The target is a thiamine-binding protein domain-containing protein from Cytophagales, possibly a single domain of it. Its site is largely helical, with acidic side chains beside nonpolar ones.

Target sequence: MEIINLGIQIVPKSKTQESYSLVDKAIEVIQDSGVKFEVTPFETVMEGPQEQLMAIAMEAQNAVFNAGAEEVLIYYRIHIRKDSNVTIDEKTDKYRNK

Starting minibinder, 87 residues: SERARIEGIIERRLGRFVLYLRQQPNPGGEAEAELVEAINAIGDLDERRAALQAQYDKADDFLVRYYYLRLIQLAEELKAAEEAERQ

A model of the two together, with the target as the first chain:
Amino acid sequence: MEIINLGIQIVPKSKTQESYSLVDKAIEVIQDSGVKFEVTPFETVMEGPQEQLMAIAMEAQNAVFNAGAEEVLIYYRIHIRKDSNVTIDEKTDKYRNK
Amino acid sequence: SERARIEGIIERRLGRFVLYLRQQPNPGGEAEAELVEAINAIGDLDERRAALQAQYDKADDFLVRYYYLRLIQLAEELKAAEEAERQ
Repeated sequence: MEIINLGIQIVPKSKTQESYSLVDKAIEVIQDSGVKFEVTPFETVMEGPQEQLMAIAMEAQNAVFNAGAEEVLIYYRIHIRKDSNVTIDEKTDKYRNK
Repeated sequence: SERARIEGIIERRLGRFVLYLRQQPNPGGEAEAELVEAINAIGDLDERRAALQAQYDKADDFLVRYYYLRLIQLAEELKAAEEAERQ
């Protein structure tokens, strides 16, 4: 199974819940999944087998609705290579302290 | 502790899975939710894993299969953490 990067950005709408608290529920799902991930100001990037990441994304969406969102706008970004893995580190390591 | 961390993850995931099952329009979602809770209460982690595997093998809903698969993985991680604590 090839490892991919999948970025997910959830923009929830709710009359009763703050947006950041709803997004935190999605991040909790991602944290509990055990996959490597990185939270950025716009999206959370997950790293793992595609089928697993799609299931996690669906679980995260459900968690946001269950927490009180009436509507969500969701953006996905996917980076896949046919014959090799895609990693977060290959994109970012050269720009990080140590 | 690593054991307590894994148990916390299991509890949160169990809660989300049970909620998902109860929200399903299919009949028997409530019965399956009760079954999952009973399976998670099995103290022997090898028995728990085997029961989860049996449910995984007969499930056909994409997300239901993922929920069982993750609980199986966490039971294995919990068993490894318990064995490490015996050292």

The binder meets the target with helices 1 and 4. Substitutions always refer to the binder, and each design is made from the running best. All structures and binding effects here are computed, not measured.

The first design is Glu82Ile, in helix 4, where the glutamate has no steady target contact. Compared with the starting sequence, the variant is predicted to bind tighter. Ile82 also stays clear of the target, and although binder Arg13 now packs against target Asp32, the contacts do not explain the gain. Glu82Ile is carried forward.

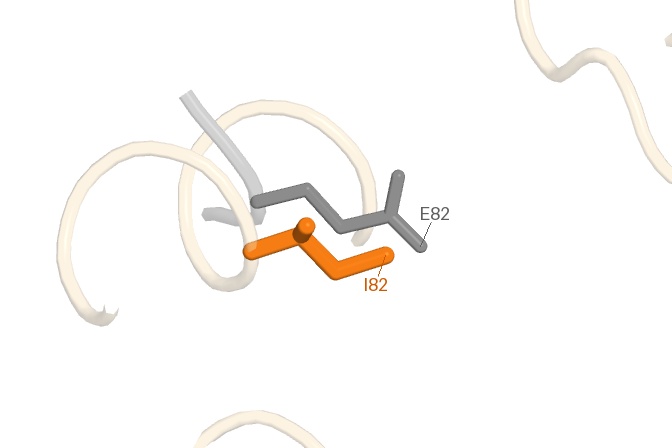
Glu82Ile, with no target residue near enough to draw; close-ups show old side chains in gray, new ones in orange and target residues in blue. These views use one predicted model apiece and draw its polar contacts as dashes; the discussion ignores those that don't recur across predictions.

In Arg16Lys + Arg70Asn, the original Arg16 (helix 1) forms salt bridges with target Glu28, Asp32 and Glu59 and lies against Val29, while Arg70 (helix 4) hydrogen-bonds to the target backbone at Asp32 and Ser33. The pair is predicted to make binding far weaker. No reliable complex emerges, and the design is dropped. Shorter side chains with fewer hydrogen-bond donors may be unable to replace the arginines.

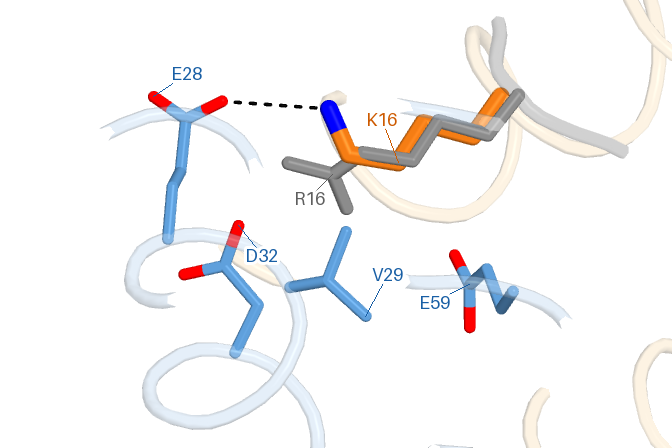
Arg16Lys beside target Glu28, Val29, Asp32 and Glu59.

Glu11Gln + Arg13Met alters helix 1, where Glu11 has no lasting contact and Arg13 touches target Asp32 and pairs with Glu59. The computed verdict is strongly stabilizing for binding, and both are kept. Gln11 remains off the interface and Met13 still touches Asp32. The salt bridge goes, but target Glu59 gains a hydrogen bond from binder Tyr67 and packing from Leu63. Removing the arginine may free Glu59 for these partners, though neither substitution is tested alone.

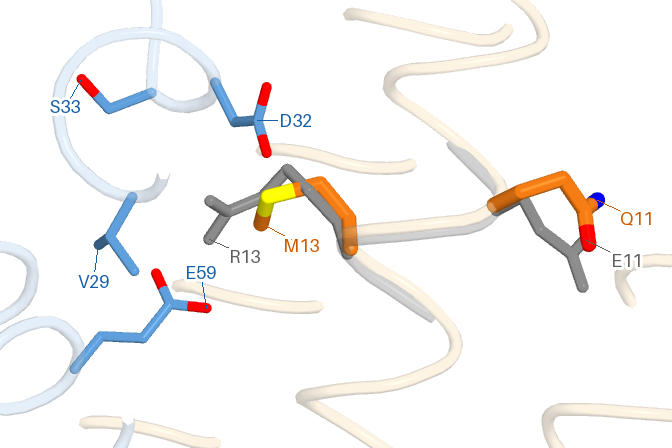
Arg13Met and Glu11Gln with target Val29, Asp32, Ser33 and Glu59.

Ile9Pro + Phe62Ile + Arg70Lys involves both helices. Ile9 rests on target Asp32, Phe62 covers target Glu51, Met54, Ala55 and Met58, and Arg70 binds the target backbone. With the running best as the baseline, predicted affinity falls sharply. Ile62 keeps the same neighbors, but Pro9 loses Asp32 and Lys70 holds only Ser33. Binder Arg65 gains a salt bridge to target Glu51, while Arg12 and Arg16 lose target Glu28. Proline may distort helix 1, and the design is discarded.

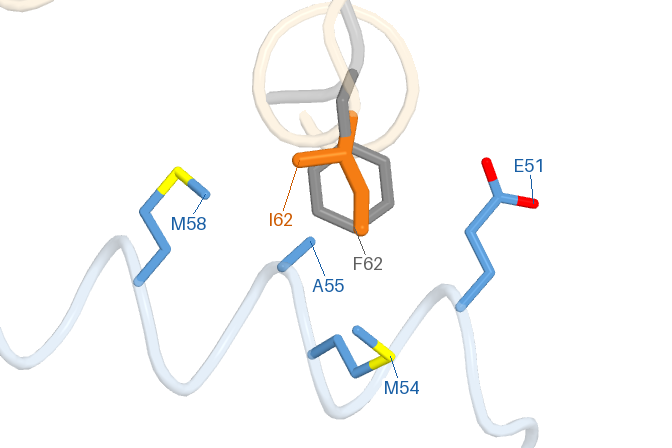
Phe62Ile with target Glu51, Met54, Ala55 and Met58.

Leu19Met + Leu63Ala replaces leucines that contact target Asn66 (from position 19) and Ala55, Met58 and Glu59 (from 63). Against the target, the variant is predicted to perform worse than the running best, which stays. Met19 still reaches Asn66, but Ala63 only grazes Ala55 and Met58, probably leaving a gap. Binder Tyr20 and Tyr66 pick up packing, while Arg16 loses target Glu59 and Gln23 loses its hydrogen bond to target Asn66.

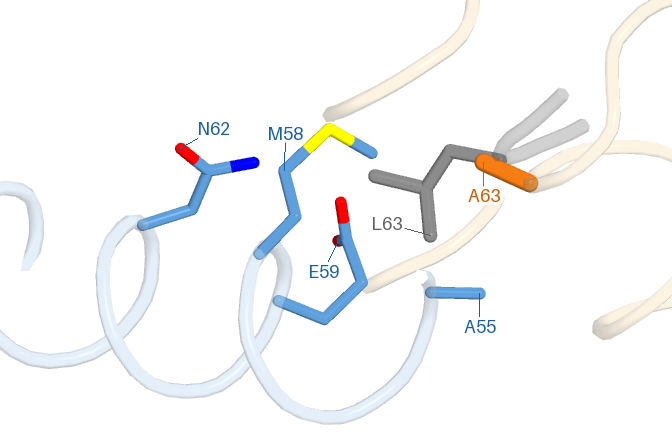
Leu63Ala with target Ala55, Met58, Glu59 and Asn62.

Phe62Leu changes only the ring that covers target Glu51, Met54, Ala55 and Met58. The variant and the running best are predicted to bind about the same. Leu62 gives up Met58 and retains the rest, suggesting that neither the ring nor this particular contact is essential. Phe62 stays for the next design.

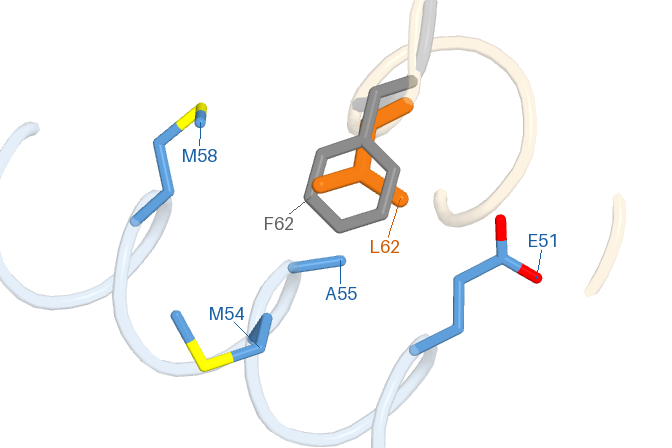
Phe62Leu with target Glu51, Met54, Ala55 and Met58.

In Met13Arg + Gln23His + Tyr66Leu, the original Met13 touches target Asp32, Gln23 hydrogen-bonds to target Asn66, and Tyr66 lies across target Gln52, Ala55 and Ile56. Together they are expected to render the binder much less potent. The model finds no convincing pose, and none is kept. Leucine may cover less surface than tyrosine, and Met13Arg undoes part of an earlier gain, but their effects cannot be separated.

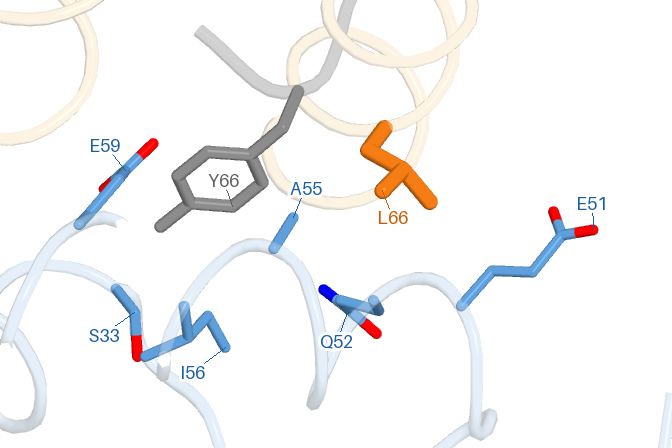
Tyr66Leu with target Ser33, Glu51, Gln52, Ala55, Ile56 and Glu59.

Asp61Glu + Phe62Met + Gln73Glu revisits the phenylalanine on the target's Glu51–Met58 stretch, along with Asp61 in a loop and Gln73 in helix 4, neither in steady contact. The predicted effect is stabilizing for binding, and all three are carried forward. Met62 packs against target Glu51, Met54 and Ala55, while the new glutamates remain off the interface. Leu62 has the same partners with no gain, so the contacts leave this improvement unexplained.

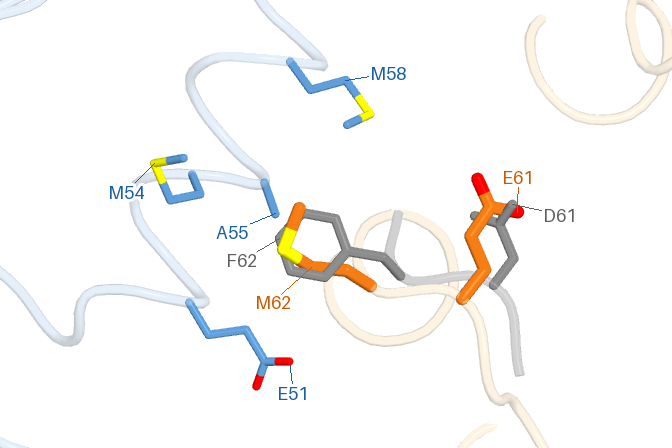
Phe62Met and Asp61Glu with target Glu51, Met54, Ala55 and Met58.

Ile9Thr + Tyr67Glu replaces the isoleucine on target Asp32 and the tyrosine that packs against and hydrogen-bonds to target Glu59. Relative to the running best, computed affinity drops steeply. No dependable binding mode is found, and the pair is set aside. Glu67 would put a negative charge beside Glu59, so repulsion is a plausible cause, although Thr9 may contribute.

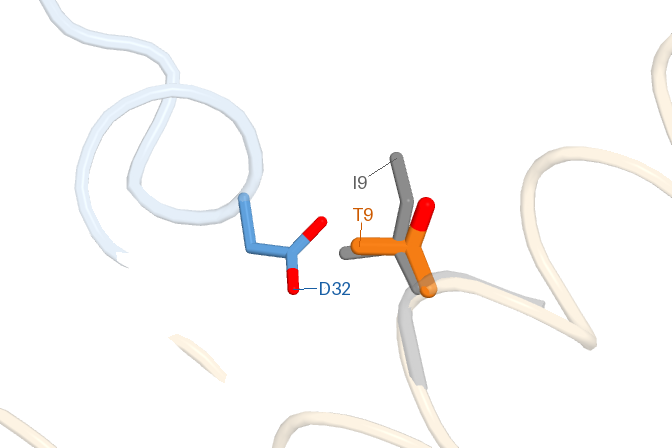
Ile9Thr near target Asp32, with the variant laid onto the earlier design's pose.

Ile9Val + Arg16Thr + Leu19Glu changes helix 1 residues that meet, respectively, target Asp32, the acidic cluster of Glu28, Asp32 and Glu59, and target Asn66. The variant is predicted to perform far worse than the running best and is dropped. Val9 keeps its contact, but Thr16 only brushes Glu59, Glu19 leaves Asn66, and binder Tyr67 loses its hydrogen bond. Removing a positive charge while adding a negative one probably suits this acidic surface poorly.

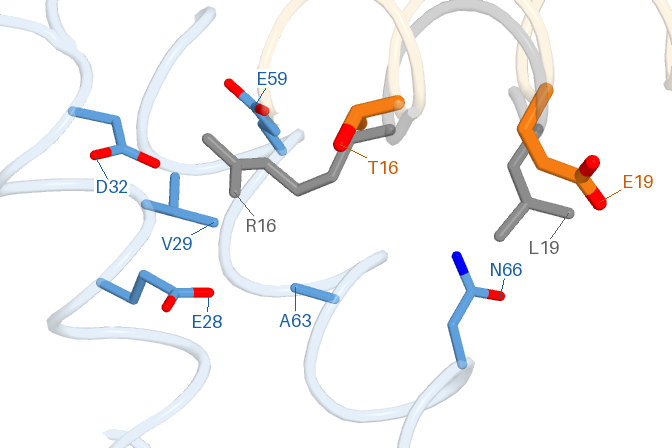
Arg16Thr and Leu19Glu with target Glu28, Val29, Asp32, Glu59, Ala63 and Asn66.

Ile9Leu + Arg70Gln acts on the isoleucine against target Asp32 and the arginine bonded to the target backbone at Asp32 and Ser33. This variant is predicted to bind much more weakly than the running best, and is not kept. Leu9 still meets Asp32, but Gln70 retains only the Ser33 hydrogen bond, and binder Arg12 and Arg16 lose target Glu28. As with lysine, glutamine may be unable to span the backbone groups that arginine reaches.

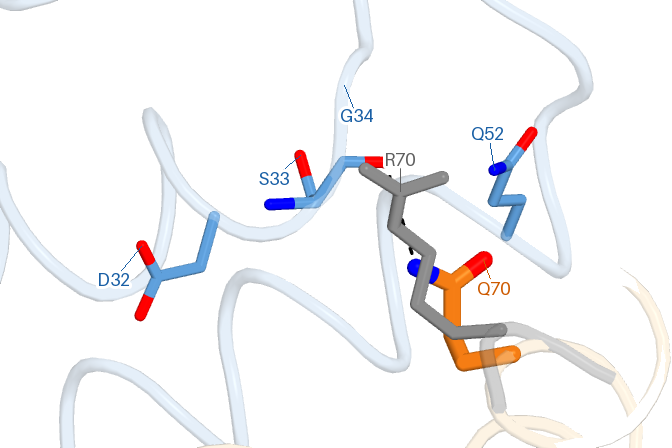
Arg70Gln with target Asp32, Ser33, Gly34 and Gln52.

Arg16Lys + Leu19Ala changes the arginine in the target's acidic cluster and the leucine on target Asn66. The model suggests a far less potent binder, so neither is adopted. Lys16 pairs with target Asp32 and Glu59 but misses Glu28 and Val29. Ala19 falls short of Asn66, and binder Gln23 loses its bond there too. Charge alone may not replace arginine's broad guanidinium group, though the lost leucine could also matter.

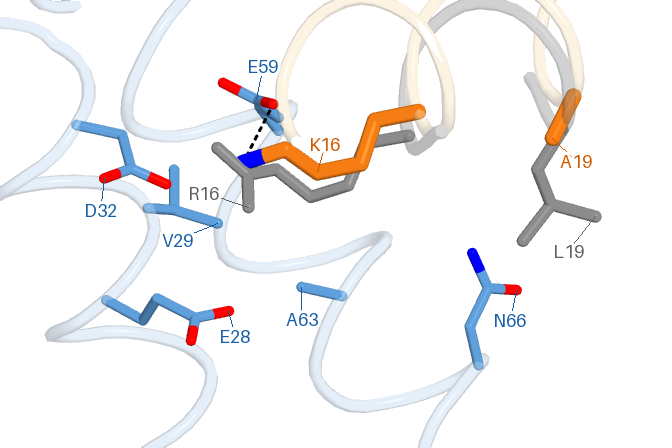
Arg16Lys and Leu19Ala with target Glu28, Val29, Asp32, Glu59, Ala63 and Asn66.

Arg16Ile changes only the residue that bridges target Glu28, Asp32 and Glu59. The computed verdict is strongly destabilizing for binding. No credible complex forms, and Arg16 stays. This design isolates the position's importance: isoleucine cannot form salt bridges and would presumably leave the clustered carboxylates uncompensated.

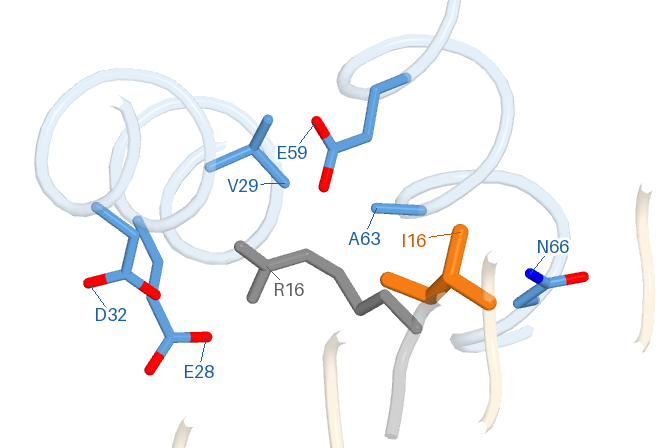
Arg16Ile with target Glu28, Val29, Asp32, Glu59, Ala63 and Asn66.

In Ile9Thr + Met62Arg + Leu63Asp, the original Ile9 touches target Asp32, Met62 touches Glu51, Met54 and Ala55, and Leu63 touches Ala55 and Met58. Measured against the running best, the set lowers predicted affinity and is not kept. Thr9 and Arg62 preserve their contacts, whereas Asp63 hardly reaches its partners and binder Tyr67 loses its bond to target Glu59. A short, charged side chain is probably a poor match for nonpolar Ala55 and Met58.

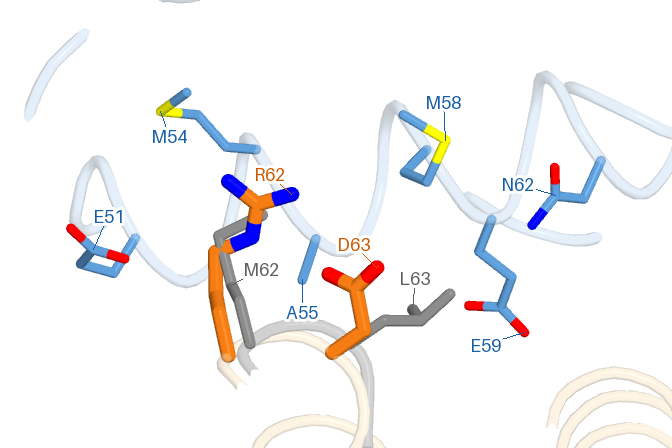
Met62Arg and Leu63Asp with target Glu51, Met54, Ala55, Met58, Glu59 and Asn62.

Leu63Tyr changes only the leucine on target Ala55 and Met58. In the prediction, the variant performs far worse than the running best, and Leu63 remains. Tyr63 keeps both partners, packs against target Glu59, and hydrogen-bonds to that residue's backbone and to target Asn62. These added contacts do not account for the loss. Given the alanine and aspartate results, the site may want a medium-sized nonpolar side chain.

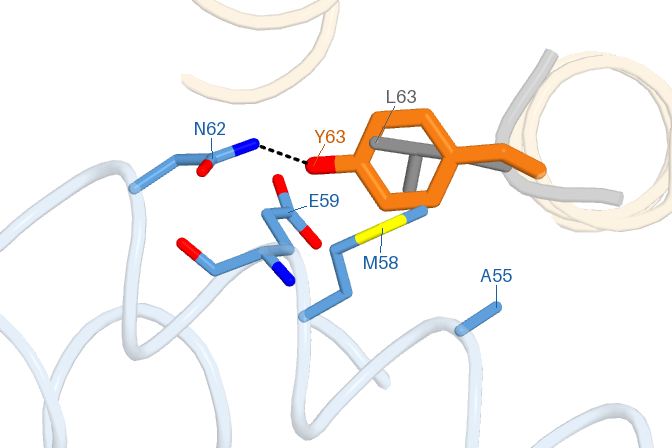
Leu63Tyr with target Ala55, Met58, Glu59 and Asn62.

Arg12Lys + Met13Ala + Leu19Gly alters helix 1, where Arg12 lies against target Glu28 and pairs with Asp32, Met13 touches Asp32, and Leu19 touches Asn66. Predicted binding is much weaker than for the running best, which stands. Lys12 forms salt bridges with Glu28 and Asp32, and binder Arg65 gains one with target Glu51. However, Ala13 and Gly19 lose contact, binder Ile9 leaves Asp32, and Arg16 leaves Glu59. Lost packing and a glycine-loosened helix may be responsible.

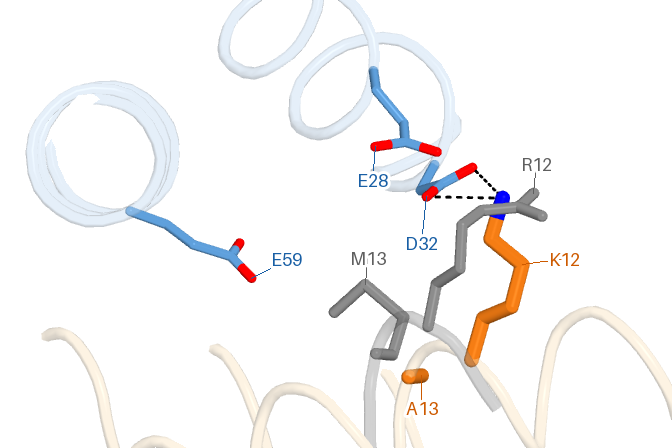
Arg12Lys and Met13Ala with target Glu28, Asp32 and Glu59.

Ile9Thr + Arg12Lys + Arg16Leu replaces residues that all meet target Asp32, with Arg12 also reaching Glu28 and Arg16 reaching Glu28, Val29 and Glu59. The set is expected to leave the binder far less potent. No trustworthy pose is obtained, and it is discarded. Leu16 is a likely cause, since nonpolar isoleucine there has a similar effect by itself.

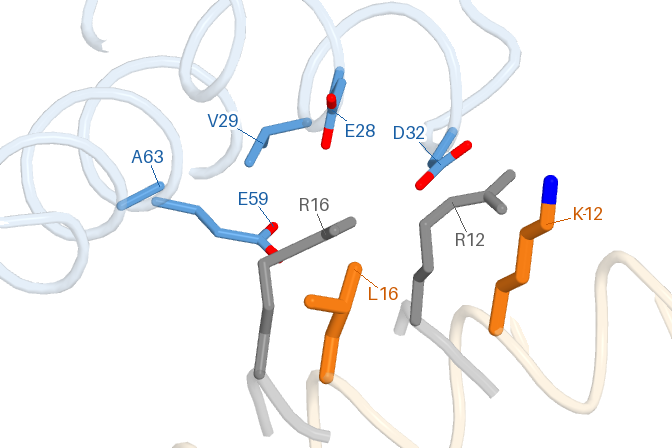
Arg16Leu and Arg12Lys with target Glu28, Val29, Asp32, Glu59 and Ala63.

The overall best design is Glu11Gln + Arg13Met + Asp61Glu + Phe62Met + Gln73Glu + Glu82Ile. Its interface is modelled with confidence, and it is predicted to bind far better than the start.

Final sequence: SERARIEGIIQRMLGRFVLYLRQQPNPGGEAEAELVEAINAIGDLDERRAALQAQYDKADEMLVRYYYLRLIELAEELKAAIEAERQ

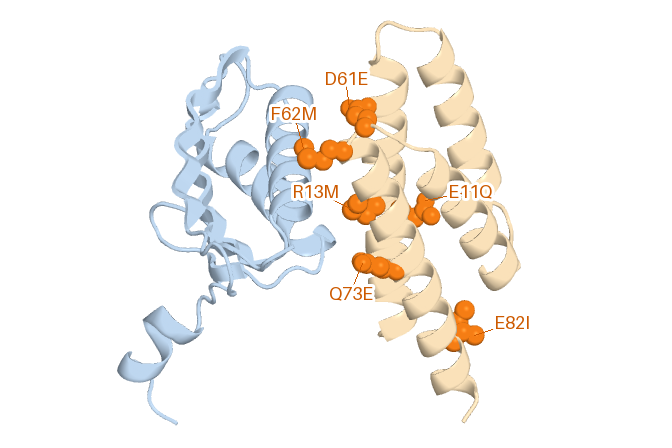
The final complex, with the target in pale blue, the binder in pale orange and side chains that differ from the start as orange spheres.

The predictions favor arginine at binder position 16, facing target Glu28, Asp32 and Glu59, with Arg12, Ile9 and Met13 gathered around Asp32. They also favor Arg70 at the target's Asp32–Ser33 backbone, Tyr67 on Glu59, Tyr66 across Gln52, Ala55 and Ile56, and Leu19 and Gln23 at target Asn66, though these preferences rest on combined substitutions, as do those at 9, 12 and 13. Binder position 63 does best with leucine against target Ala55 and Met58, while 62 accommodates phenylalanine, leucine or methionine. They argue against replacing Arg16 or Arg70, even with lysine, and against small, charged or bulky residues at 63, acids at 19 or 67, and proline or glycine in helix 1. Extra polar contacts alone do not ensure tighter predicted binding.